Biochemist: Which surface does this minibinder cover on the target, a bacterial protein containing an outer membrane protein assembly factor BamE domain?

Target: MKKLFLKRSARAVKLSSFLLISGLAATQLTGCFTVGQEFAGSRVPEIKIGQTTRQEITDIFGRPWRTGMEDGKTTWTYGIYKYSLFGADDTQDLLIRFDPQGVVRSYTFSSTRK

Starting binder: SEMRELLKEIHKVMREFYELIQYVKKNGLYTLENLENMLILGEMKKELIFALIKAQNSEDYKKVRKKIKKFKKKVKKFRKVLEKQNQ

The predicted pose of the binder on its target:
């Protein structure tokens, strides 16, 4: 019984290794992992530096994924990062810097989307 | 921000890894060694991204920088393996 199991286990281990590698490759090819929250990156050109307010940014993009401070001034980050382990990644992010009155002072937008 | 700077650095290495995957595909180099290296690098990619997203302080970012270095080294090693296989 154990010798028969060991012979089947040796072949099963080799076949299982092949199946595990094939299965992992298949799941990795079809499965992506996502970080962040989708946002309307196509609407970034609507931002008017020196004019657009925090409320208007919220109306366009919703709640920010992250908030922070830079030199004592508020920053908001929108980011959605869809990573494939073996395929092309699909990412975009938007960092918005506000002045003390809550108006957009500057922003940086990066996207892999065309 | 430090997160955005590190993310850009990570994305650069991930593009290099993606190019190596395309090289395997174009040259039909689906050896067991190459598939194993791709699986290892894929997992390192995932761990690196989650470590960066969870980072909250300078110590966390220091650990992320170490992971970036390890990932870079592995990608370079994989490149060398592929270059020798296609001779």
């Amino acid at each position: 019984m154990k010798k028969l199991f060991l012979k089947r286990s040796a072949r099963a281990v080799k076949l299982s290794s092949f199946l595990l590698i094939s299965g992992l490759a298949a799941t990795q090819l079809t499965g992506c992992f996502t970080v962040g929250q989708e946002f309307a990156g196509s609407r970034v050109p609507e931002i008017k530096i020196g004019q657009t307010t925090r409320q208007e940014i919220t109306d366009i993009f919703g709640r920010p994924w992250r908030t922070g401070m830079e030199d004592g001034k508020t920053t908001w980050t929108y980011g959605i990062y869809k990573y494939s382990l073996f395929g092309a990644d699909d990412t975009q992010d938007l960092l918005i810097r506000f002045d003390p009155q809550g108006v957009v002072r500057s922003y940086t937008f990066s996207s892999t989307r065309k | 921000s430090e997160m955005r700077e590190l993310l850009k650095e990570i994305h650069k290495v991930m593009r290099e890894f993606y190019e190596l995957i395309q090289y395997v595909k174009k040259n039909g180099l689906y050896t067991l060694e190459n598939l194993e290296n791709m699986l290892i690098l894929g997992e390192m990619k995932k761990e690196l991204i989650f470590a960066l997203i969870k980072a909250q302080n300078s110590e966390d970012y220091k650990k992320v920088r170490k992971k970036i270095k390890k990932f870079k080294k592995k990608v370079k090693k994989f490149r060398k393996v592929l270059e020798k296989q296609n001779q």

Structural biologist: Its first two helices lie across the target's strands, including Phe33, Trp65, Tyr81 and Tyr83, and the loop from Ser84 to Asp89. All structures and binding outcomes here are computed, with nothing measured experimentally.

Biochemist: Mutations are always in the binder, and the residues they touch are the target's. What about p.Met14Glu+p.Leu32Met+p.Lys45Phe? Met14 rests on Tyr83, and Leu32 has no steady partner. Lys45 touches Tyr83, hydrogen-bonds to the Ser84 backbone and forms a salt bridge with Asp89.

Structural biologist: That is predicted to be harmful. The binder docks differently, with Glu14 on Leu29, Met32 on target Lys14 and Phe45 grazing Gln28. Phenylalanine cannot make lysine's polar bonds, which may contribute.

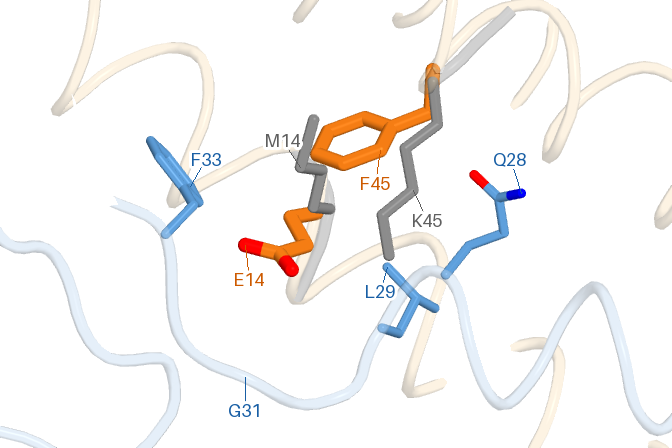
p.Lys45Phe+p.Met14Glu near target Gln28, Leu29 and Phe33, with old side chains gray, new ones orange and target residues blue. Each close-up shows one of several predicted models, with close polar atoms joined by dashes; the text counts only contacts that most of the models share.

Biochemist: And p.Lys45Arg+p.Ile49Leu? Besides Lys45, it replaces an isoleucine against Phe33 and Tyr83.

Structural biologist: Strongly unfavorable, as computed. In a different pose, Arg45 only brushes Gln28 and Gly31, while Leu49 keeps just Phe33. Charge and hydrophobicity are preserved, so shape probably matters.

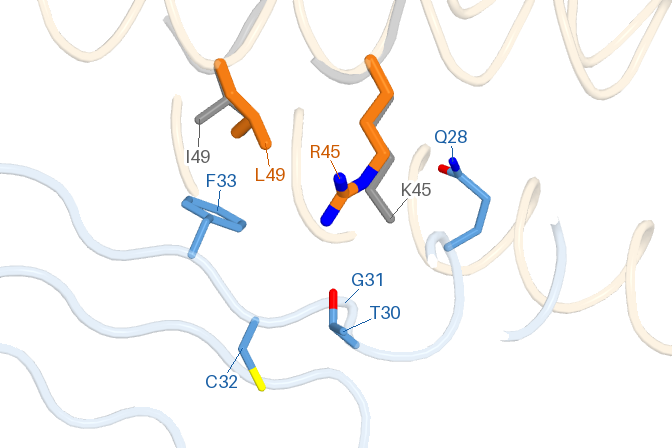
p.Lys45Arg+p.Ile49Leu near target Gln28, Gly31 and Phe33.

Biochemist: In p.Ile10Ser+p.Tyr18His+p.Met38Ile, Ile10 lacks a steady contact, Tyr18 lies on Gly87 and Ala88, and Met38 on Phe86.

Structural biologist: This variant is predicted to be beneficial and becomes the current lead. His18 keeps both contacts and hydrogen-bonds to the Gly87 backbone, Ile38 stays on Phe86, and Ser10 remains free. Binder Phe17 also gains Phe86. A closer fit to the loop is plausible, though no mutation is isolated.

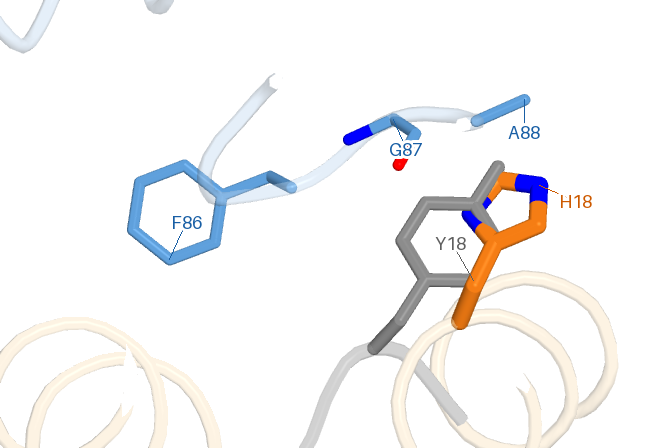
p.Tyr18His beside target Phe86, Gly87 and Ala88.

Biochemist: What of p.Leu41Ile+p.Lys46Leu? Leu41 has no stable partner, and Lys46 leans on Phe33.

Structural biologist: The pair is predicted to be damaging. Leu46 still meets Phe33 and Ile41 stays free, but the pose shifts and binder Arg4 loses its bond to Ser110. The local contacts offer little explanation.

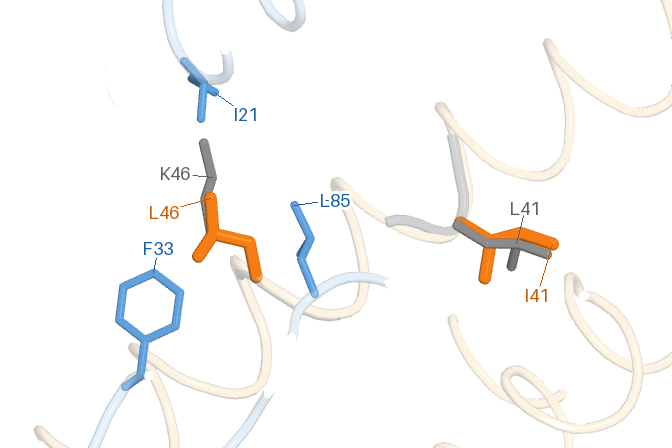
p.Lys46Leu+p.Leu41Ile with target Ile21, Phe33 and Leu85.

Biochemist: How does p.Met14Arg+p.Ile49Gly fare? Both original residues sit against Tyr83.

Structural biologist: It is predicted to be highly deleterious, and no reliable binding arrangement emerges. Arginine brings charge to the ring, while glycine removes packing and may weaken the helix.

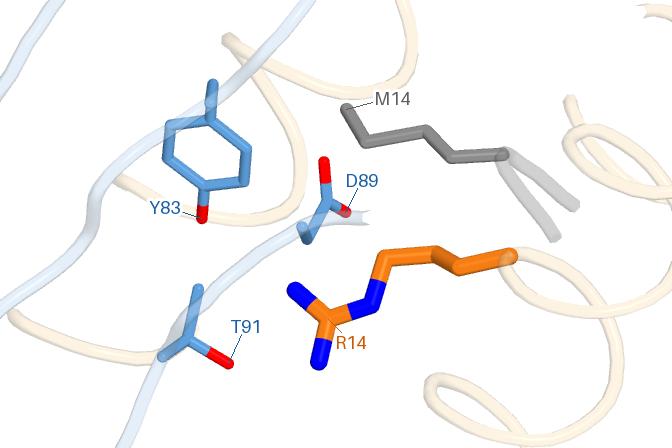
p.Met14Arg beside target Tyr83, Asp89 and Thr91.

Biochemist: Consider p.His18Arg+p.Gly42Ala+p.Lys45Gln. His18 bonds to Gly87, Gly42 skims Leu85 and Phe86, and Lys45 holds Ser84, Leu85 and Asp89.

Structural biologist: The combination is computed to be very unfavorable, leaving the binder's placement uncertain. Glutamine cannot form the salt bridge, and the two larger residues might crowd the loop.

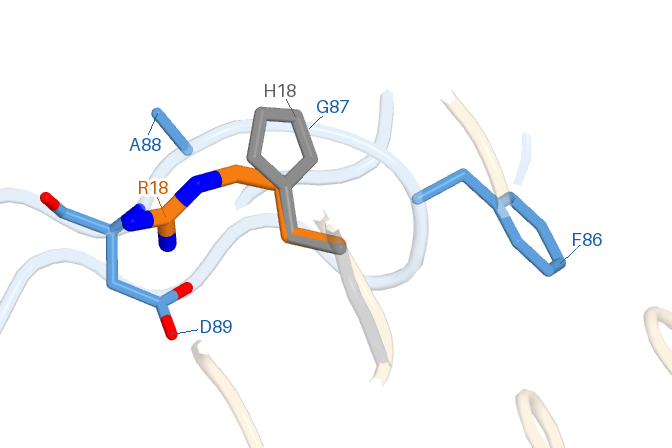
p.His18Arg beside target Phe86, Gly87, Ala88 and Asp89.

Biochemist: And p.Phe17Tyr+p.Lys45His, changing that lysine and the ring touching Phe86?

Structural biologist: Predicted to be very harmful. The binder sits differently, and neither new residue finds a lasting partner. Histidine, shorter and mostly uncharged, is probably a poor match for Asp89.

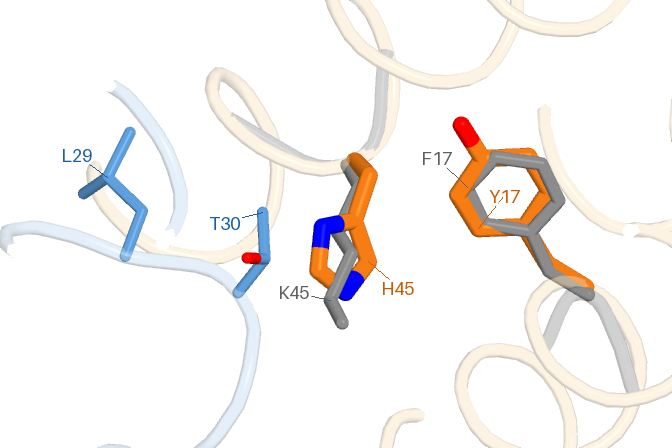
p.Lys45His+p.Phe17Tyr with target Leu29 and Thr30.

Biochemist: With p.His11Gln+p.Ser58Pro, Ser58 has no steady contact, while His11 nestles among Tyr81, Tyr83 and Thr91, hydrogen-bonding to Tyr83.

Structural biologist: The prediction is that this is deleterious. The pose shifts, Pro58 stays free, and Gln11 keeps only Thr91, now with a hydrogen bond. An amide may not replace a ring against two tyrosines.

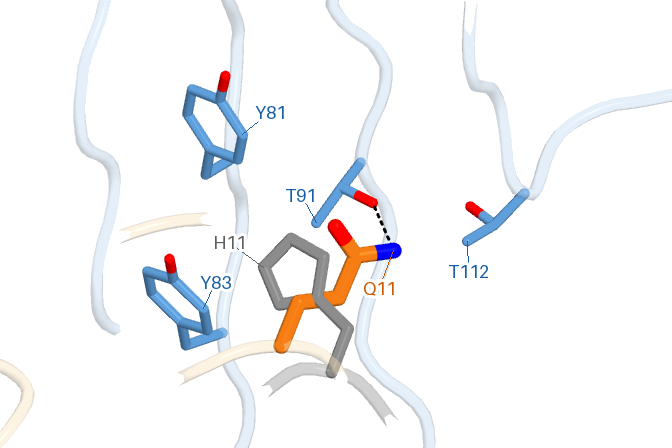
p.His11Gln among target Tyr81, Tyr83 and Thr91.

Biochemist: What happens with p.Leu7Lys+p.Met14Phe+p.Ile49Val? Leu7 covers Tyr81, and the other two cover Tyr83.

Structural biologist: This is predicted to be severely damaging. Lys7 bonds to Tyr81 and pairs with Asp93, Phe14 meets Tyr83, and Val49 touches Phe33 and Tyr83. Yet the binder shifts, His11 leaving Tyr81 and Thr91, and Phe17 leaving Phe86. The new contacts apparently cannot compensate.

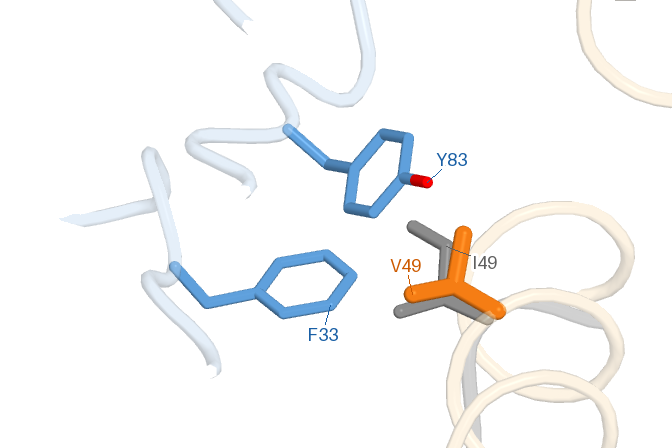
p.Ile49Val beside target Phe33 and Tyr83.

Biochemist: Then p.Ser1His+p.Ile38Met+p.Lys46Leu? Ser1 makes a backbone hydrogen bond with Glu70, Ile38 touches Phe86, and Lys46 touches Phe33.

Structural biologist: It is computed to be unfavorable. His1 loses the bond, Met38 hardly reaches Phe86, and Leu46 retains Phe33. Either loss could matter, although this is also another setback involving Leu46.

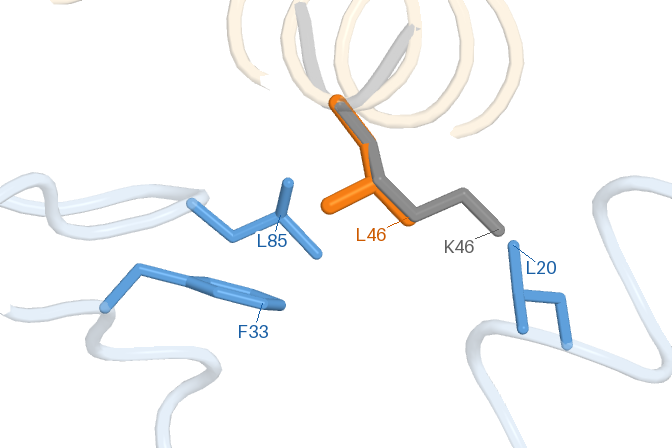
p.Lys46Leu with target Leu20, Phe33 and Leu85.

Biochemist: What about p.His11Asp+p.His18Arg, replacing the histidine by the tyrosines and the one on Gly87 and Ala88?

Structural biologist: Together they are predicted to be highly harmful. In a shifted pose, Arg18 touches Ala88 and forms a salt bridge with Asp89, but Asp11 lies near that same negative charge. Repulsion and lost tyrosine packing likely outweigh the bridge.

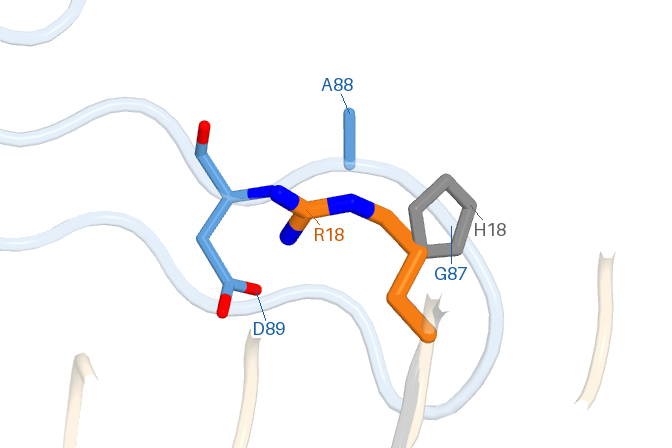
p.His18Arg near target Gly87, Ala88 and Asp89.

Biochemist: In p.Ile21Gln+p.Lys72Tyr, Ile21 rests on Phe86, and Lys72, in the third helix, has no steady partner.

Structural biologist: This pair is predicted to be advantageous and joins the current lead. Gln21 still rests on Phe86, and Tyr72 stays free. Binder Met3 gains Trp65 and Arg66, and Leu7 gains Trp65, while Arg4 and His18 lose hydrogen bonds. That repacking may help, but the mutated residues' contacts don't explain the gain.

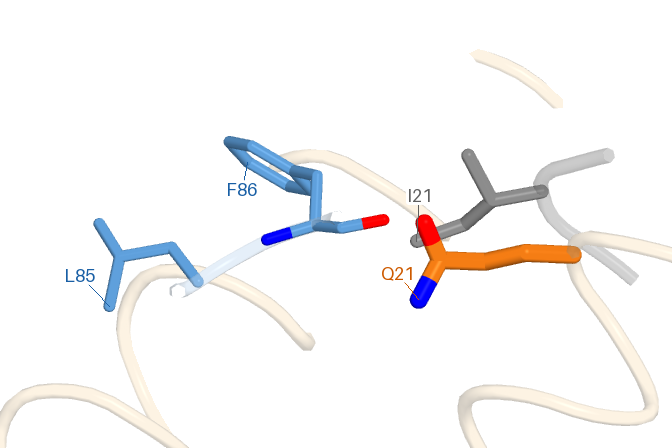
p.Ile21Gln beside target Leu85 and Phe86.

Biochemist: And p.Gln21Arg+p.Gln56Lys+p.Glu59Asn? Gln21 touches Phe86, Gln56 lies on Val35 with backbone-mediated bonds to Gly36 and Arg66, and Glu59 grazes Arg66.

Structural biologist: Strongly deleterious in the prediction, with no dependable pose. Adding a positive charge and removing a negative one near Arg66 could cause repulsion.

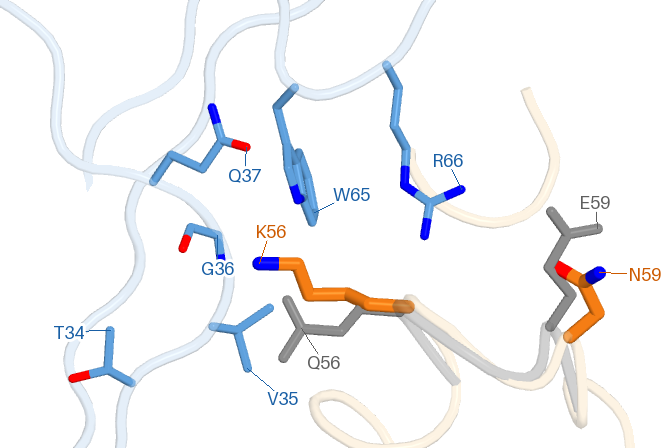
p.Gln56Lys+p.Glu59Asn near target Val35, Gly36 and Arg66.

Biochemist: How about p.Phe50Glu+p.Leu52Ile+p.Glu59Lys? Phe50 meets Phe33, Leu52 brushes Val35 and Tyr83, and Glu59 brushes Arg66.

Structural biologist: It is predicted to be roughly neutral, so the current lead stays. Glu50 and Lys59 have no steady contacts and Gln56 loses its bonds, but Ile52 and Ile53 settle on Val35, perhaps offsetting those losses.

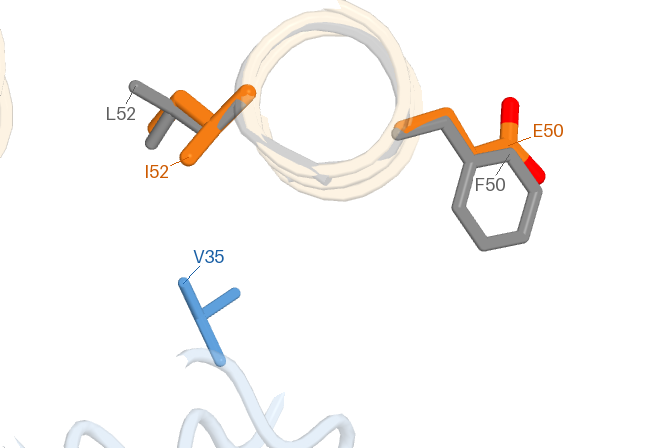
p.Leu52Ile+p.Phe50Glu with target Val35.

Biochemist: Take p.Gln21Asn+p.Leu52Gln+p.Ile53Leu. Gln21 is on Phe86, Leu52 skims Val35 and Tyr83, and Ile53 skims Phe33, Thr34 and Val35.

Structural biologist: That variant is computed to be very unfavorable. Asn21 bonds to the Phe86 backbone, Gln52 bonds to Tyr83, and Leu53 meets Val35. However, the pose shifts and Met3 and Leu7 leave Trp65, suggesting that extra hydrogen bonds don't replace packing.

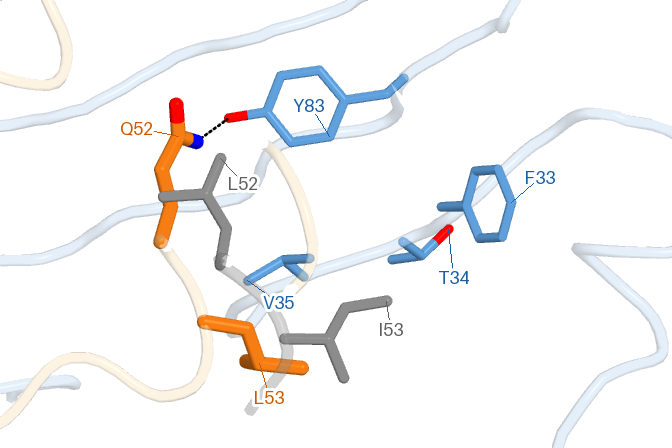
p.Ile53Leu+p.Leu52Gln near target Phe33, Val35 and Tyr83.

Biochemist: And p.Phe17Ile+p.Lys45Asp, at the residues holding Phe86 and Ser84, Leu85 and Asp89, respectively?

Structural biologist: They are predicted to be severely damaging, and the binder finds no convincing position. Aspartate would face Asp89 with like charge, and isoleucine gives up ring-to-ring packing.

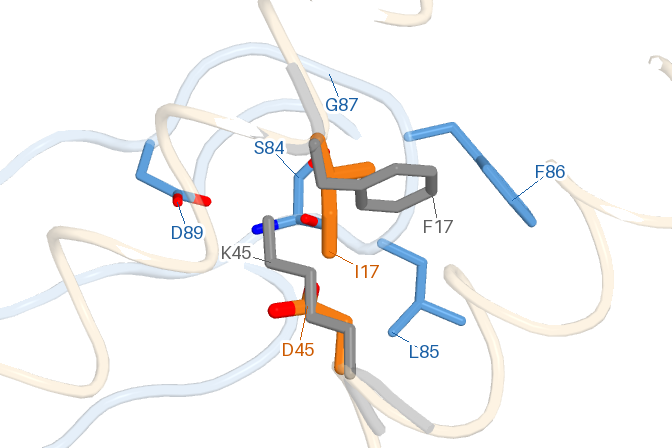
p.Lys45Asp+p.Phe17Ile beside target Ser84, Phe86 and Asp89.

Biochemist: What does p.Ile38Gln+p.Ala55Thr do? Ile38 presses on Phe86, and Ala55 has no regular partner.

Structural biologist: It is predicted to be very harmful. Gln38 leaves Phe86, Thr55 just reaches Arg66, and the shifted binder loses its Met3 and Leu7 contacts with Trp65. Position 38 probably needs a nonpolar side chain.

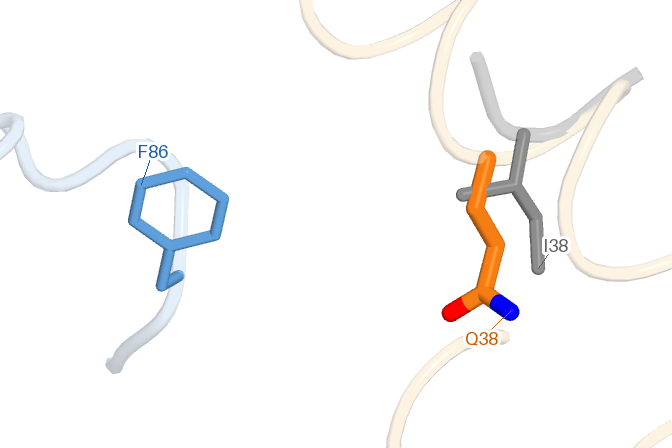
p.Ile38Gln with target Phe86.

Biochemist: Which design is best overall?

Structural biologist: The one carrying p.Ile10Ser+p.Tyr18His+p.Ile21Gln+p.Met38Ile+p.Lys72Tyr. It is predicted to bind far better than the start, with a confidently modelled interface.

Final binder: SEMRELLKESHKVMREFHELQQYVKKNGLYTLENLENILILGEMKKELIFALIKAQNSEDYKKVRKKIKKFYKKVKKFRKVLEKQNQ

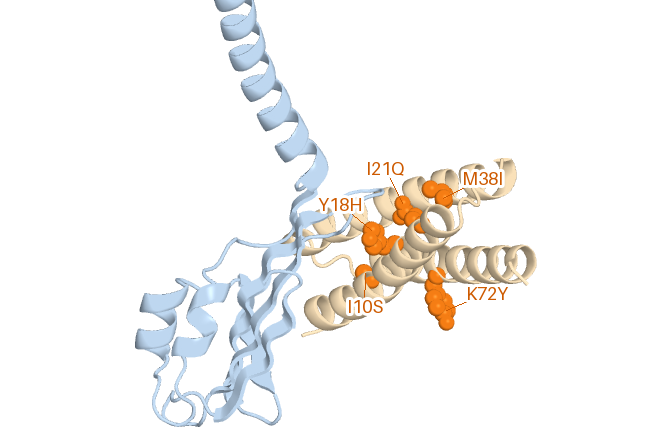
The final complex, target pale blue and binder pale orange, with side chains that differ from the start as orange spheres.

Biochemist: So what does this target want?

Structural biologist: The predictions favor a binder that grips both the aromatic strands and the loop. On the strands, that means nonpolar Met3 and Leu7 against Trp65, His11's ring beside Tyr81 and Tyr83, and Met14 and Ile49 on Tyr83. On the loop, it means Phe17, Ile38 and Gln21 around Phe86, His18 over Gly87 and Ala88, and Lys45 linking Ser84 and Asp89. Every variant replacing that lysine does worse, even with arginine, while the edge around binder positions 50 and 59 seems more forgiving. Mutations always come in groups, so individual roles are inferred, but the predictions argue against acidic residues near Asp89 and against trading hydrophobic packing for extra polar bonds.